# Minibinder design against cytosolic iron-sulfur assembly component 2B

The binding site on cytosolic iron-sulfur assembly component 2B poses a problem of mixed chemistry. Hydrophobic side chains on its helices and loops sit among acidic, basic and hydrogen-bonding groups, and a binder has to cover the former while accommodating the latter.

Target sequence: MVGPGPGGGAALENANPLIYRRSGERPVTAREEDDELPDSIDDREIFDLIRSINDPEHPLTLEELNVVEQVRVKVNDAESTVAVEFTPTIPHCSMATLIGLSIKVKLIRSLPERFKLDVHITPGTHVSEHAVNKQLADKERVAAALENSHLLEVVNQCLSARS

Starting minibinder, 67 residues: QRFSENMTLSEFMEAVIAYMLNGGDDLLEEVYELLKKFAERNKDSYMYRYIKTFMEYFEERIRRKNQ

Folding the sequences together gives this model.
């Protein structure tokens, strides 16, 4: 368990893992196999994280409604970026912001903090595309809103595994 | 952002979410009264529990504003 924290994991991947200033002595006895932590993340893993999110308007998942598709997930592990396009079920679907928030929260909770997340509506598929995308891109406003326990409760319902 | 009781439930809920995300505080009572109307008209909707959760949010915000 020797882990320093309960997985907050902010800067756990230490930029200088080999600190020898204890005097040039090497603790080379690291026989302990570190966690099996996958260092590389691909589009399939991202899709698997978001496919089971529940739609806020229907008792169906985002995958079942084709709101998210693996082909619309782009991952650049070298740049630590993830981009997800999601497609509301109809051009006037009115819960697009909540869908986007749910995807964003799921990925924030599931991915290392180094990842930059871009969640936006598939171009040309929603009448409020630009307004919704602007709200989802405003990291400070999104973070402040998710400190709102009532809004977070709604998001958590979309993320809840109902199996 | 304008709110109207003639909106569909989905249109209204998206407007409420946008308002909450923007930190709005100038229409708290108006939105709360509309939430009550939409809750009454939509008790059988899958989205009904979201309406109730948002009503609690606006109740709390209005109480703090009036302190």
């Amino acid at each position: 368990m020797v882990g320093p924290g309960p997985g907050g994991g902010a800067a756990l991947e230490n930029a200088n893992p080999l600190i020898y200033r204890r005097s040039g002595e090497r603790p080379v006895t690291a026989r302990e196999e570190d966690d099996e932590l996958p260092d590389s993340i691909d589009d399939r893993e991202i899709f698997d994280l978001i496919r089971s999110i529940n739609d806020p308007e229907h008792p169906l998942t985002l995958e079942e409604l084709n709101v998210v598709e693996q082909v619309r997930v782009k991952v650049n592990d070298a740049e630590s970026t993830v981009a997800v396009e999601f497609t509301p079920t109809i051009p006037h679907c009115s819960m697009a912001t909540l869908i986007g928030l749910s995807i964003k929260v799921k990925l924030i909770r599931s991915l290392p903090e180094r990842f930059k997340l871009d969640v936006h509506i598939t171009p040309g598929t929603h009448v409020s595309e630009h307004a919704v995308n602007k709200q989802l891109a405003d990291k400070e406003r999104v973070a402040a809103a998710l400190e709102n326990s009532h809004l977070l409760e709604v998001v958590n319902q979309c993320l809840s595994a109902r199996s | 952002q304008r709110f109207s009781e003639n909106m569909t439930l989905s249109e209204f809920m998206e407007a409420v979410i946008a308002y909450m995300l923007n930190g709005g505080d100038d229409l708290l009572e108006e939105v709360y009264e509309l939430l009550k109307k939409f809750a009454e008209r939509n008790k059988d909707s899958y989205m009904y529990r979201y309406i109730k959760t948002f009503m609690e949010y606006f109740e709390e915000r209005i109480r703090r504003k009036n302190q």

All structures here are computed, and every change in binding reflects how a model rates the predicted interface, with nothing measured. Each design mutates the reference, meaning the best binder so far, and is compared with it. At the outset, the binder's helix 1 faces the target around Met95 and Thr97. Its helix 3 and the preceding loop face target Pro56 and the helix bearing Val154.

## 1. S10P

Ser10, in binder helix 1, hydrogen-bonds to target Glu57 and rests against target Ser94, with a backbone hydrogen bond there too. The S10P variant is predicted to leave the binder less able to bind. Proline touches Glu57 but keeps none of those bonds. Losing the hold on Ser94 may be the cost.

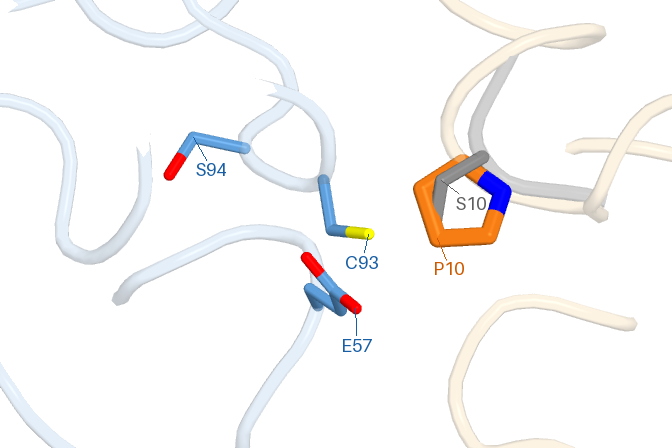
S10P near target Glu57, Cys93 and Ser94, with the old side chain in gray, the new one in orange and target residues in blue. Throughout, dashed lines are the polar contacts of just the one model drawn; only those that persist from model to model count as bonds in the text.

## 2. Y57V

Binder Tyr57, in helix 3, lies against target Asn148 and His150. For Y57V, the computed verdict is strongly unfavorable. Valine reaches only His150, and contacts shift along both binding helices. A short, branched side chain probably cannot replace the ring's broad face.

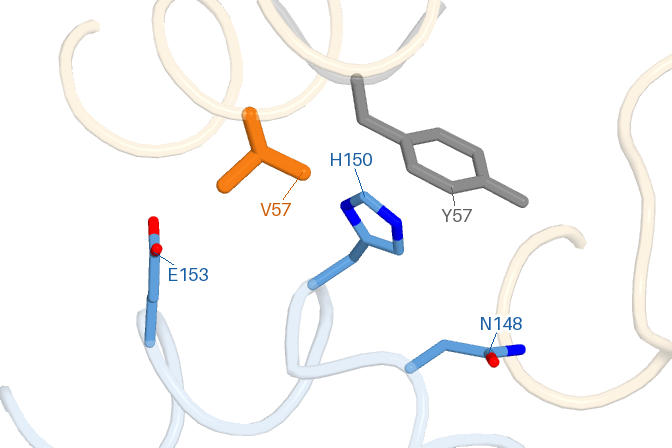
Y57V beside target Asn148, His150 and Glu153.

## 3. T53I

Thr53, in binder helix 3, contacts target His150 and Val154. All told, the T53I variant is expected to bind about as well as the reference. Isoleucine keeps these partners and adds target Glu153, so the larger side chain seems to fit without earning anything.

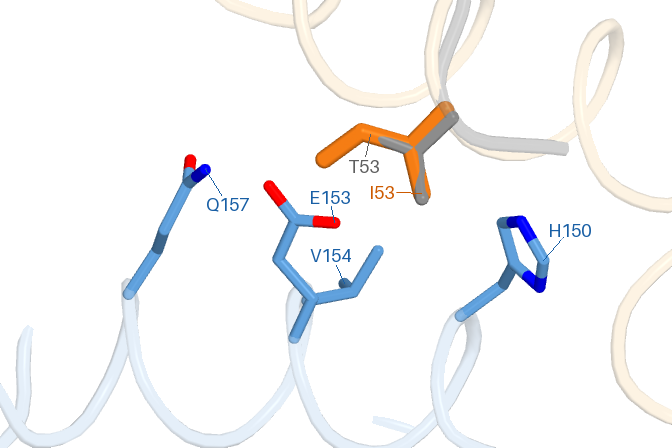
T53I with target His150, Glu153, Val154 and Gln157.

## 4. L21K

Leu21, in binder helix 1, nestles against target Leu101, Gln135 and Ala145, and its backbone hydrogen-bonds to target Arg141. With L21K, the predicted hold on the target loosens sharply. The binder cannot be placed reliably, so its new contacts are unknown. A positive charge is probably costly in this largely nonpolar recess near an arginine.

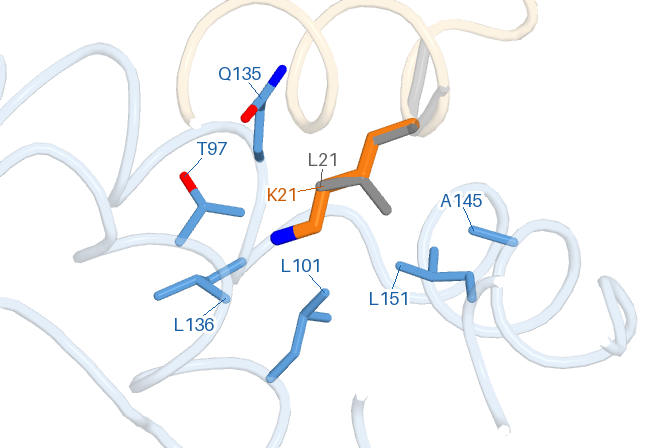
L21K laid onto the reference pose, among target Leu101, Gln135, Ala145 and Leu151.

## 5. M47Y

Binder Met47, in helix 3, touches target Glu57 and Met95. The modelled M47Y variant engages the target far less strongly than the reference does. No trustworthy binding geometry emerges. A rigid ring may be too bulky for a space that flexible methionine can follow.

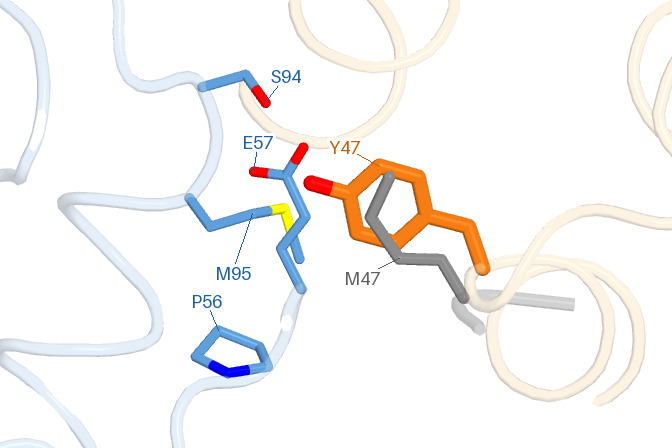
M47Y near target Pro56, Glu57, Ser94 and Met95.

## 6. E11M

Glu11, in binder helix 1, hydrogen-bonds to target Ser94 through its backbone. With E11M included, the binder is expected to track the reference closely. Methionine trades that bond for contact with target Cys93, whose backbone also gains a hydrogen bond from binder Ser10. The exchange appears roughly even.

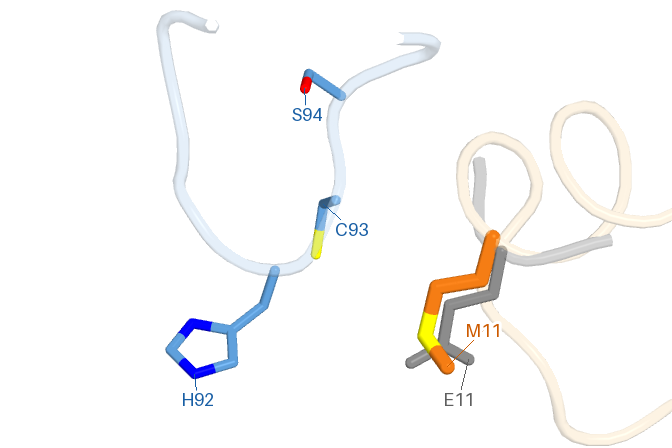
E11M alongside target His92, Cys93 and Ser94.

## 7. E14V/A18L/E56D

In binder helix 1, Glu14 contacts target Ser94 and Met95 and hydrogen-bonds to both the side chain and backbone of target Thr97, while Ala18 grazes target Gln135. In helix 3, Glu56 sits near the like charge of target Glu153. Together, E14V/A18L/E56D are predicted to make the binder less able to bind.

Val14 only skims target Thr97, Ser128 and Val132, Leu18 meets Gln135, and Asp56 brushes target His150. The pose shifts, bringing the binder's loop against target Ala11 and Leu12. The lost Thr97 bonds are a plausible cause, but this design cannot separate the mutations.

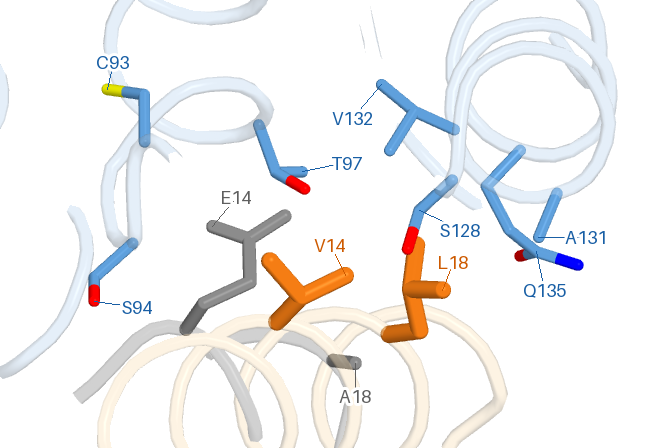
E14V/A18L with target Ser94, Thr97, Ser128, Val132 and Gln135.

## 8. I17P

Ile17, within binder helix 1, covers target Met95, Thr97 and Leu98. The predicted verdict on I17P is heavily unfavorable. The model finds no dependable placement for the binder. Proline lacks the amide hydrogen a helix needs, so it probably distorts helix 1 while also removing hydrophobic bulk.

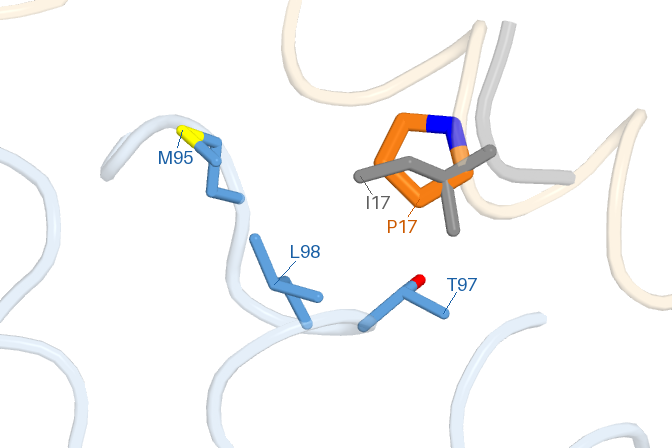
I17P facing target Met95, Thr97 and Leu98.

## 9. E56D

Binder Glu56 lies close to target Glu153, one acid beside another. Overall, E56D is computed to make no real difference to binding. The shorter aspartate leaves Glu153 and just brushes target His150, suggesting that the repulsion matters little. It also points to the helix 1 mutations as the likelier problem in design 7.

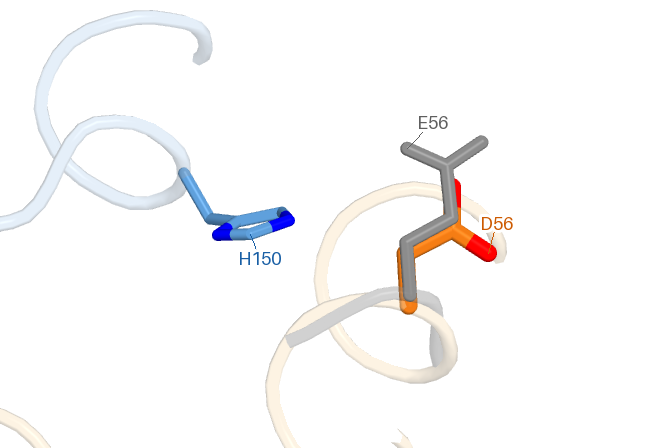
E56D next to target His150.

## 10. N22E

Binder Asn22, in helix 1, makes a backbone hydrogen bond to target Arg141. With N22E, the modelled hold is essentially unchanged. Glutamate could pair with the arginine, but it makes only glancing contact with it and with target Gln135.

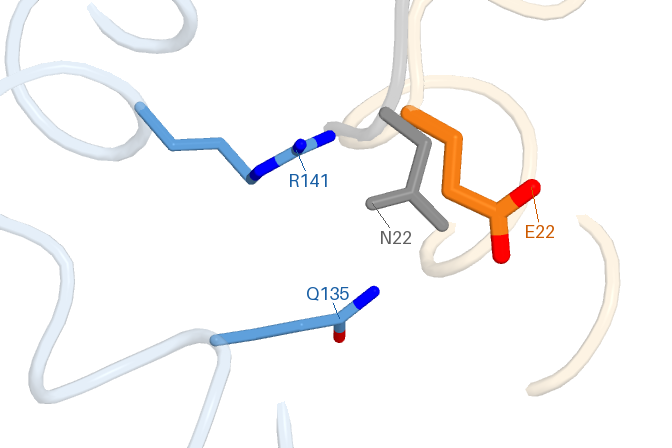
N22E near target Gln135 and Arg141.

## 11. L21M

Binder Leu21 occupies the recess formed by target Leu101, Gln135 and Ala145, with its backbone bonded to target Arg141. The L21M variant is predicted to engage the target more strongly than the reference does, and it becomes the new reference.

Methionine keeps Leu101 and Ala145 and lies along Arg141, though it loses that backbone bond and the Gln135 contact. Binder Ile17 now reaches target Leu151, and binder Asn22 settles against Arg141. An unbranched chain may seat the helix better, provided it is uncharged, as the contrast with lysine suggests.

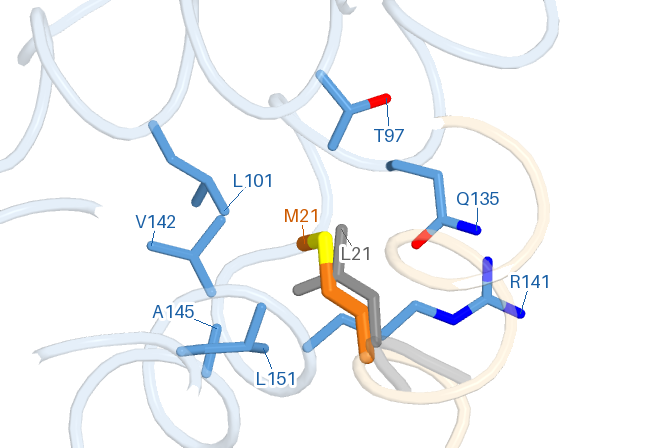
L21M among target Leu101, Gln135, Arg141, Ala145 and Leu151.

## 12. A18V

Ala18, in binder helix 1, makes only faint contact with target Gln135. With A18V included, the binder is expected to outbind the reference, and the mutation is carried forward with L21M. Valine meets target Thr97, while binder Met21 gains target Gln135 and binder Thr53 hydrogen-bonds to target Glu153. A little extra nonpolar bulk may improve how helix 1 sits.

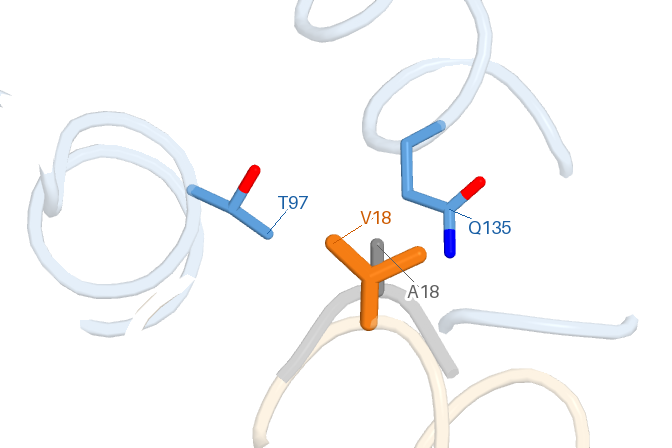
A18V with target Thr97 and Gln135.

## 13. S10P

In the current reference, binder Ser10 hydrogen-bonds to target Glu57 but no longer holds target Ser94. Here S10P is predicted to leave the binder about as able to bind as before, and it is not kept. Proline again replaces the Glu57 bond with simple contact. The difference from design 1 may be that there is no Ser94 interaction left to lose.

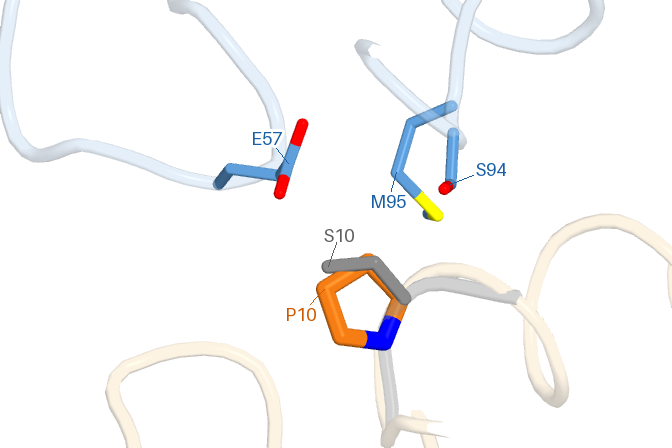
S10P beside target Glu57, Ser94 and Met95.

## 14. E14F

Binder Glu14 lies against target Met95 and Thr97, hydrogen-bonding to the threonine's side chain and backbone. For E14F, the modelled verdict is very unfavorable. Phenylalanine sits against target Ser128 and Val132 instead, and binder Ser10, Met13 and Val18 lose their respective contacts with target Glu57, Met95 and Thr97. Together with design 7, this suggests that the carboxylate anchors helix 1 in a way nonpolar side chains cannot.

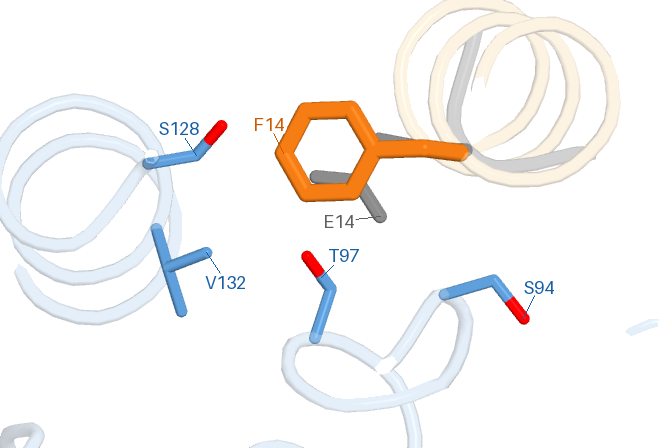
E14F with target Ser94, Thr97, Ser128 and Val132, the reference binder laid onto the new pose.

## 15. I17M/Y46N/Y50L

Binder Ile17 touches target Leu98 and Leu151. Tyr46, in the binder's loop, spans target Pro56, Glu57, His58 and Pro59, and Tyr50, in helix 3, contacts target Pro56, Val154 and Gln157. On balance, I17M/Y46N/Y50L is computed to bind more weakly.

Met17 keeps its partners and adds target Thr97. Asn46 makes only a hydrogen bond to the Glu57 backbone, and Leu50 touches Leu98 and Val154. Rings stack well on prolines, so uncovering Pro56 and Pro59 may explain the loss, although no mutation is tested alone.

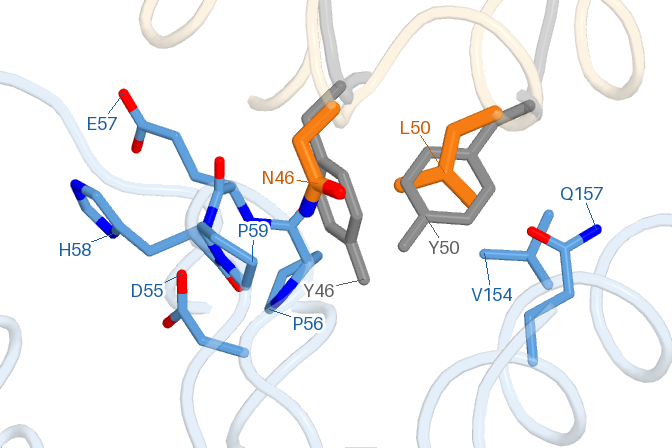
Y46N/Y50L with the target's Asp55 to Pro59 loop, Val154 and Gln157.

## 16. N22D

Binder Asn22 now hydrogen-bonds to target Gln135 and Arg141 and rests on the arginine. With N22D, the predicted hold stays about the same. Aspartate forms a salt bridge with Arg141, but the hydrogen bond to Gln135 goes, as do binder Val18's contact with target Thr97 and binder Met21's with Gln135. Gains and losses may cancel.

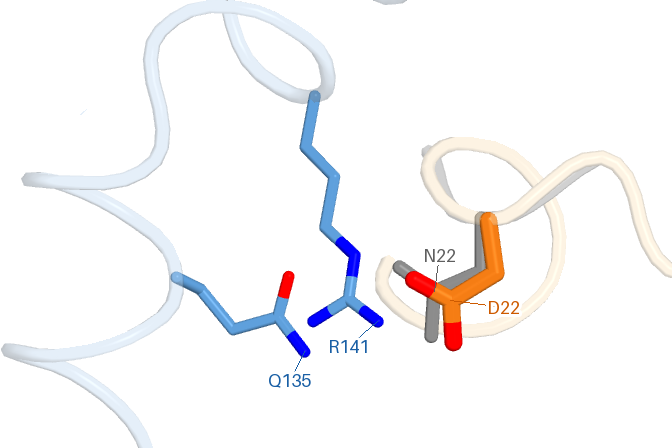
N22D facing target Gln135 and Arg141.

## 17. Y57M

The ring of binder Tyr57 still covers target Asn148 and His150. The modelled Y57M variant engages the target less strongly than the reference does. Methionine retains only His150, and binder Met20 loses target Leu151. As with valine, a side chain without a flat ring seems a poor substitute.

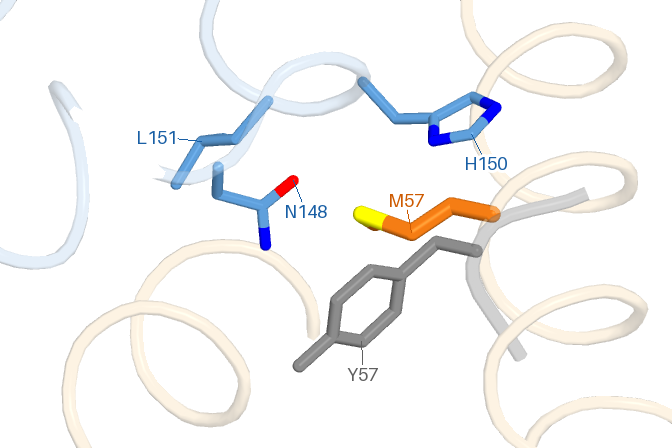
Y57M near target Asn148, His150 and Leu151.

## 18. R49K/Y50F/T53I

In binder helix 3, Arg49 hydrogen-bonds to target Gln157, and Tyr50 contacts target Pro56, Val154 and Gln157. Thr53 touches target His150, Glu153 and Val154, with a hydrogen bond to Glu153. With R49K/Y50F/T53I included, the binder is expected to outbind the reference, and all three are carried forward.

Lys49 just grazes Gln157, while Phe50 and Ile53 keep their predecessors' neighbors, minus the Glu153 bond. A more hydrophobic face may suit the area around Val154. No single mutation can be credited, and T53I alone was neutral on the starting binder.

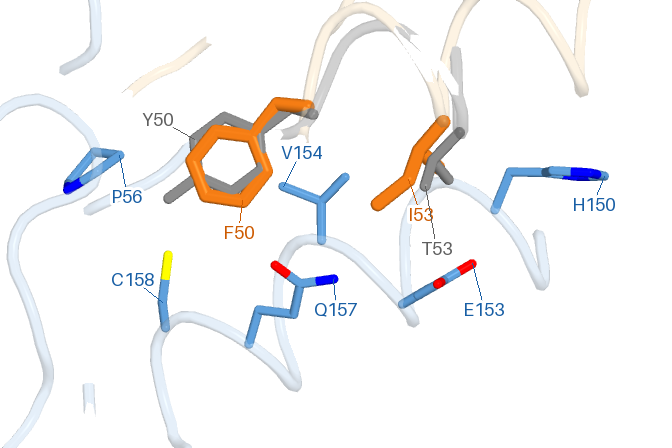
Y50F/T53I with target Pro56, His150, Glu153, Val154 and Gln157.

## 19. Y57H

Binder Tyr57 remains against target Asn148 and His150. The Y57H variant is predicted to leave binding much as it is, and it is not kept. Like valine and methionine, histidine contacts only His150, so the contacts do not explain why it is tolerated. Its flat aromatic ring may be what counts.

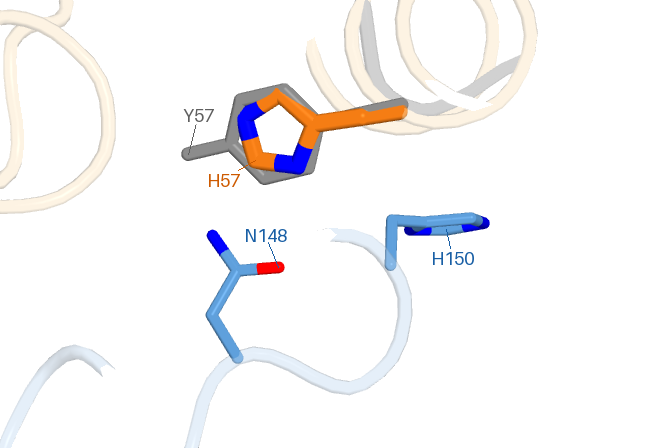
Y57H beside target Asn148 and His150.

## Final design

The best binder overall is design 18, which carries A18V/L21M/R49K/Y50F/T53I. It is predicted to bind far better than the starting binder, with a confidently modelled interface.

Final sequence: QRFSENMTLSEFMEAVIVYMMNGGDDLLEEVYELLKKFAERNKDSYMYKFIKIFMEYFEERIRRKNQ

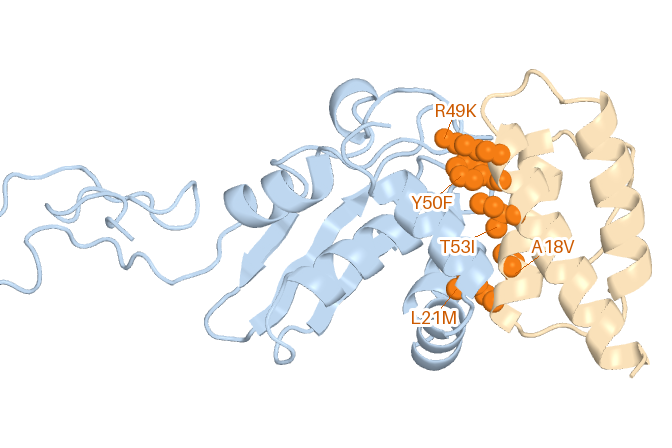
The final complex, with the target in pale blue, the binder in pale orange and side chains that differ from the start as orange spheres.

## What this target wants from a binder

On binder helix 1, the predictions favor a polar anchor beside hydrophobic side chains. Glu14 bonds to target Thr97, Met13 covers target Met95, and Ile17 and Met20 cover the patch formed by target Leu98 and Leu151. Position 18 does better with valine than alanine. Position 21 favors flexible, uncharged methionine near target Arg141 and Ala145.

On the loop and helix 3, the favored design sets aromatic rings at 46 and 50 against the target's Pro56 loop, Met47 against target Met95, and Phe50, Ile53 and Phe54 around target Val154. The evidence for the rings at 46 and 50 comes only from combined mutations. Position 57 favors tyrosine or histidine against target His150.

The predictions argue against a nonpolar residue at binder position 14, proline at 17, lysine at 21, tyrosine at 47, and valine or methionine at 57. Proline at 10 is neutral at best. Positions 11, 22 and 56 tolerate the substitutions tried, and neither adding a salt bridge to target Arg141 nor easing the repulsion with target Glu153 brings a predicted gain.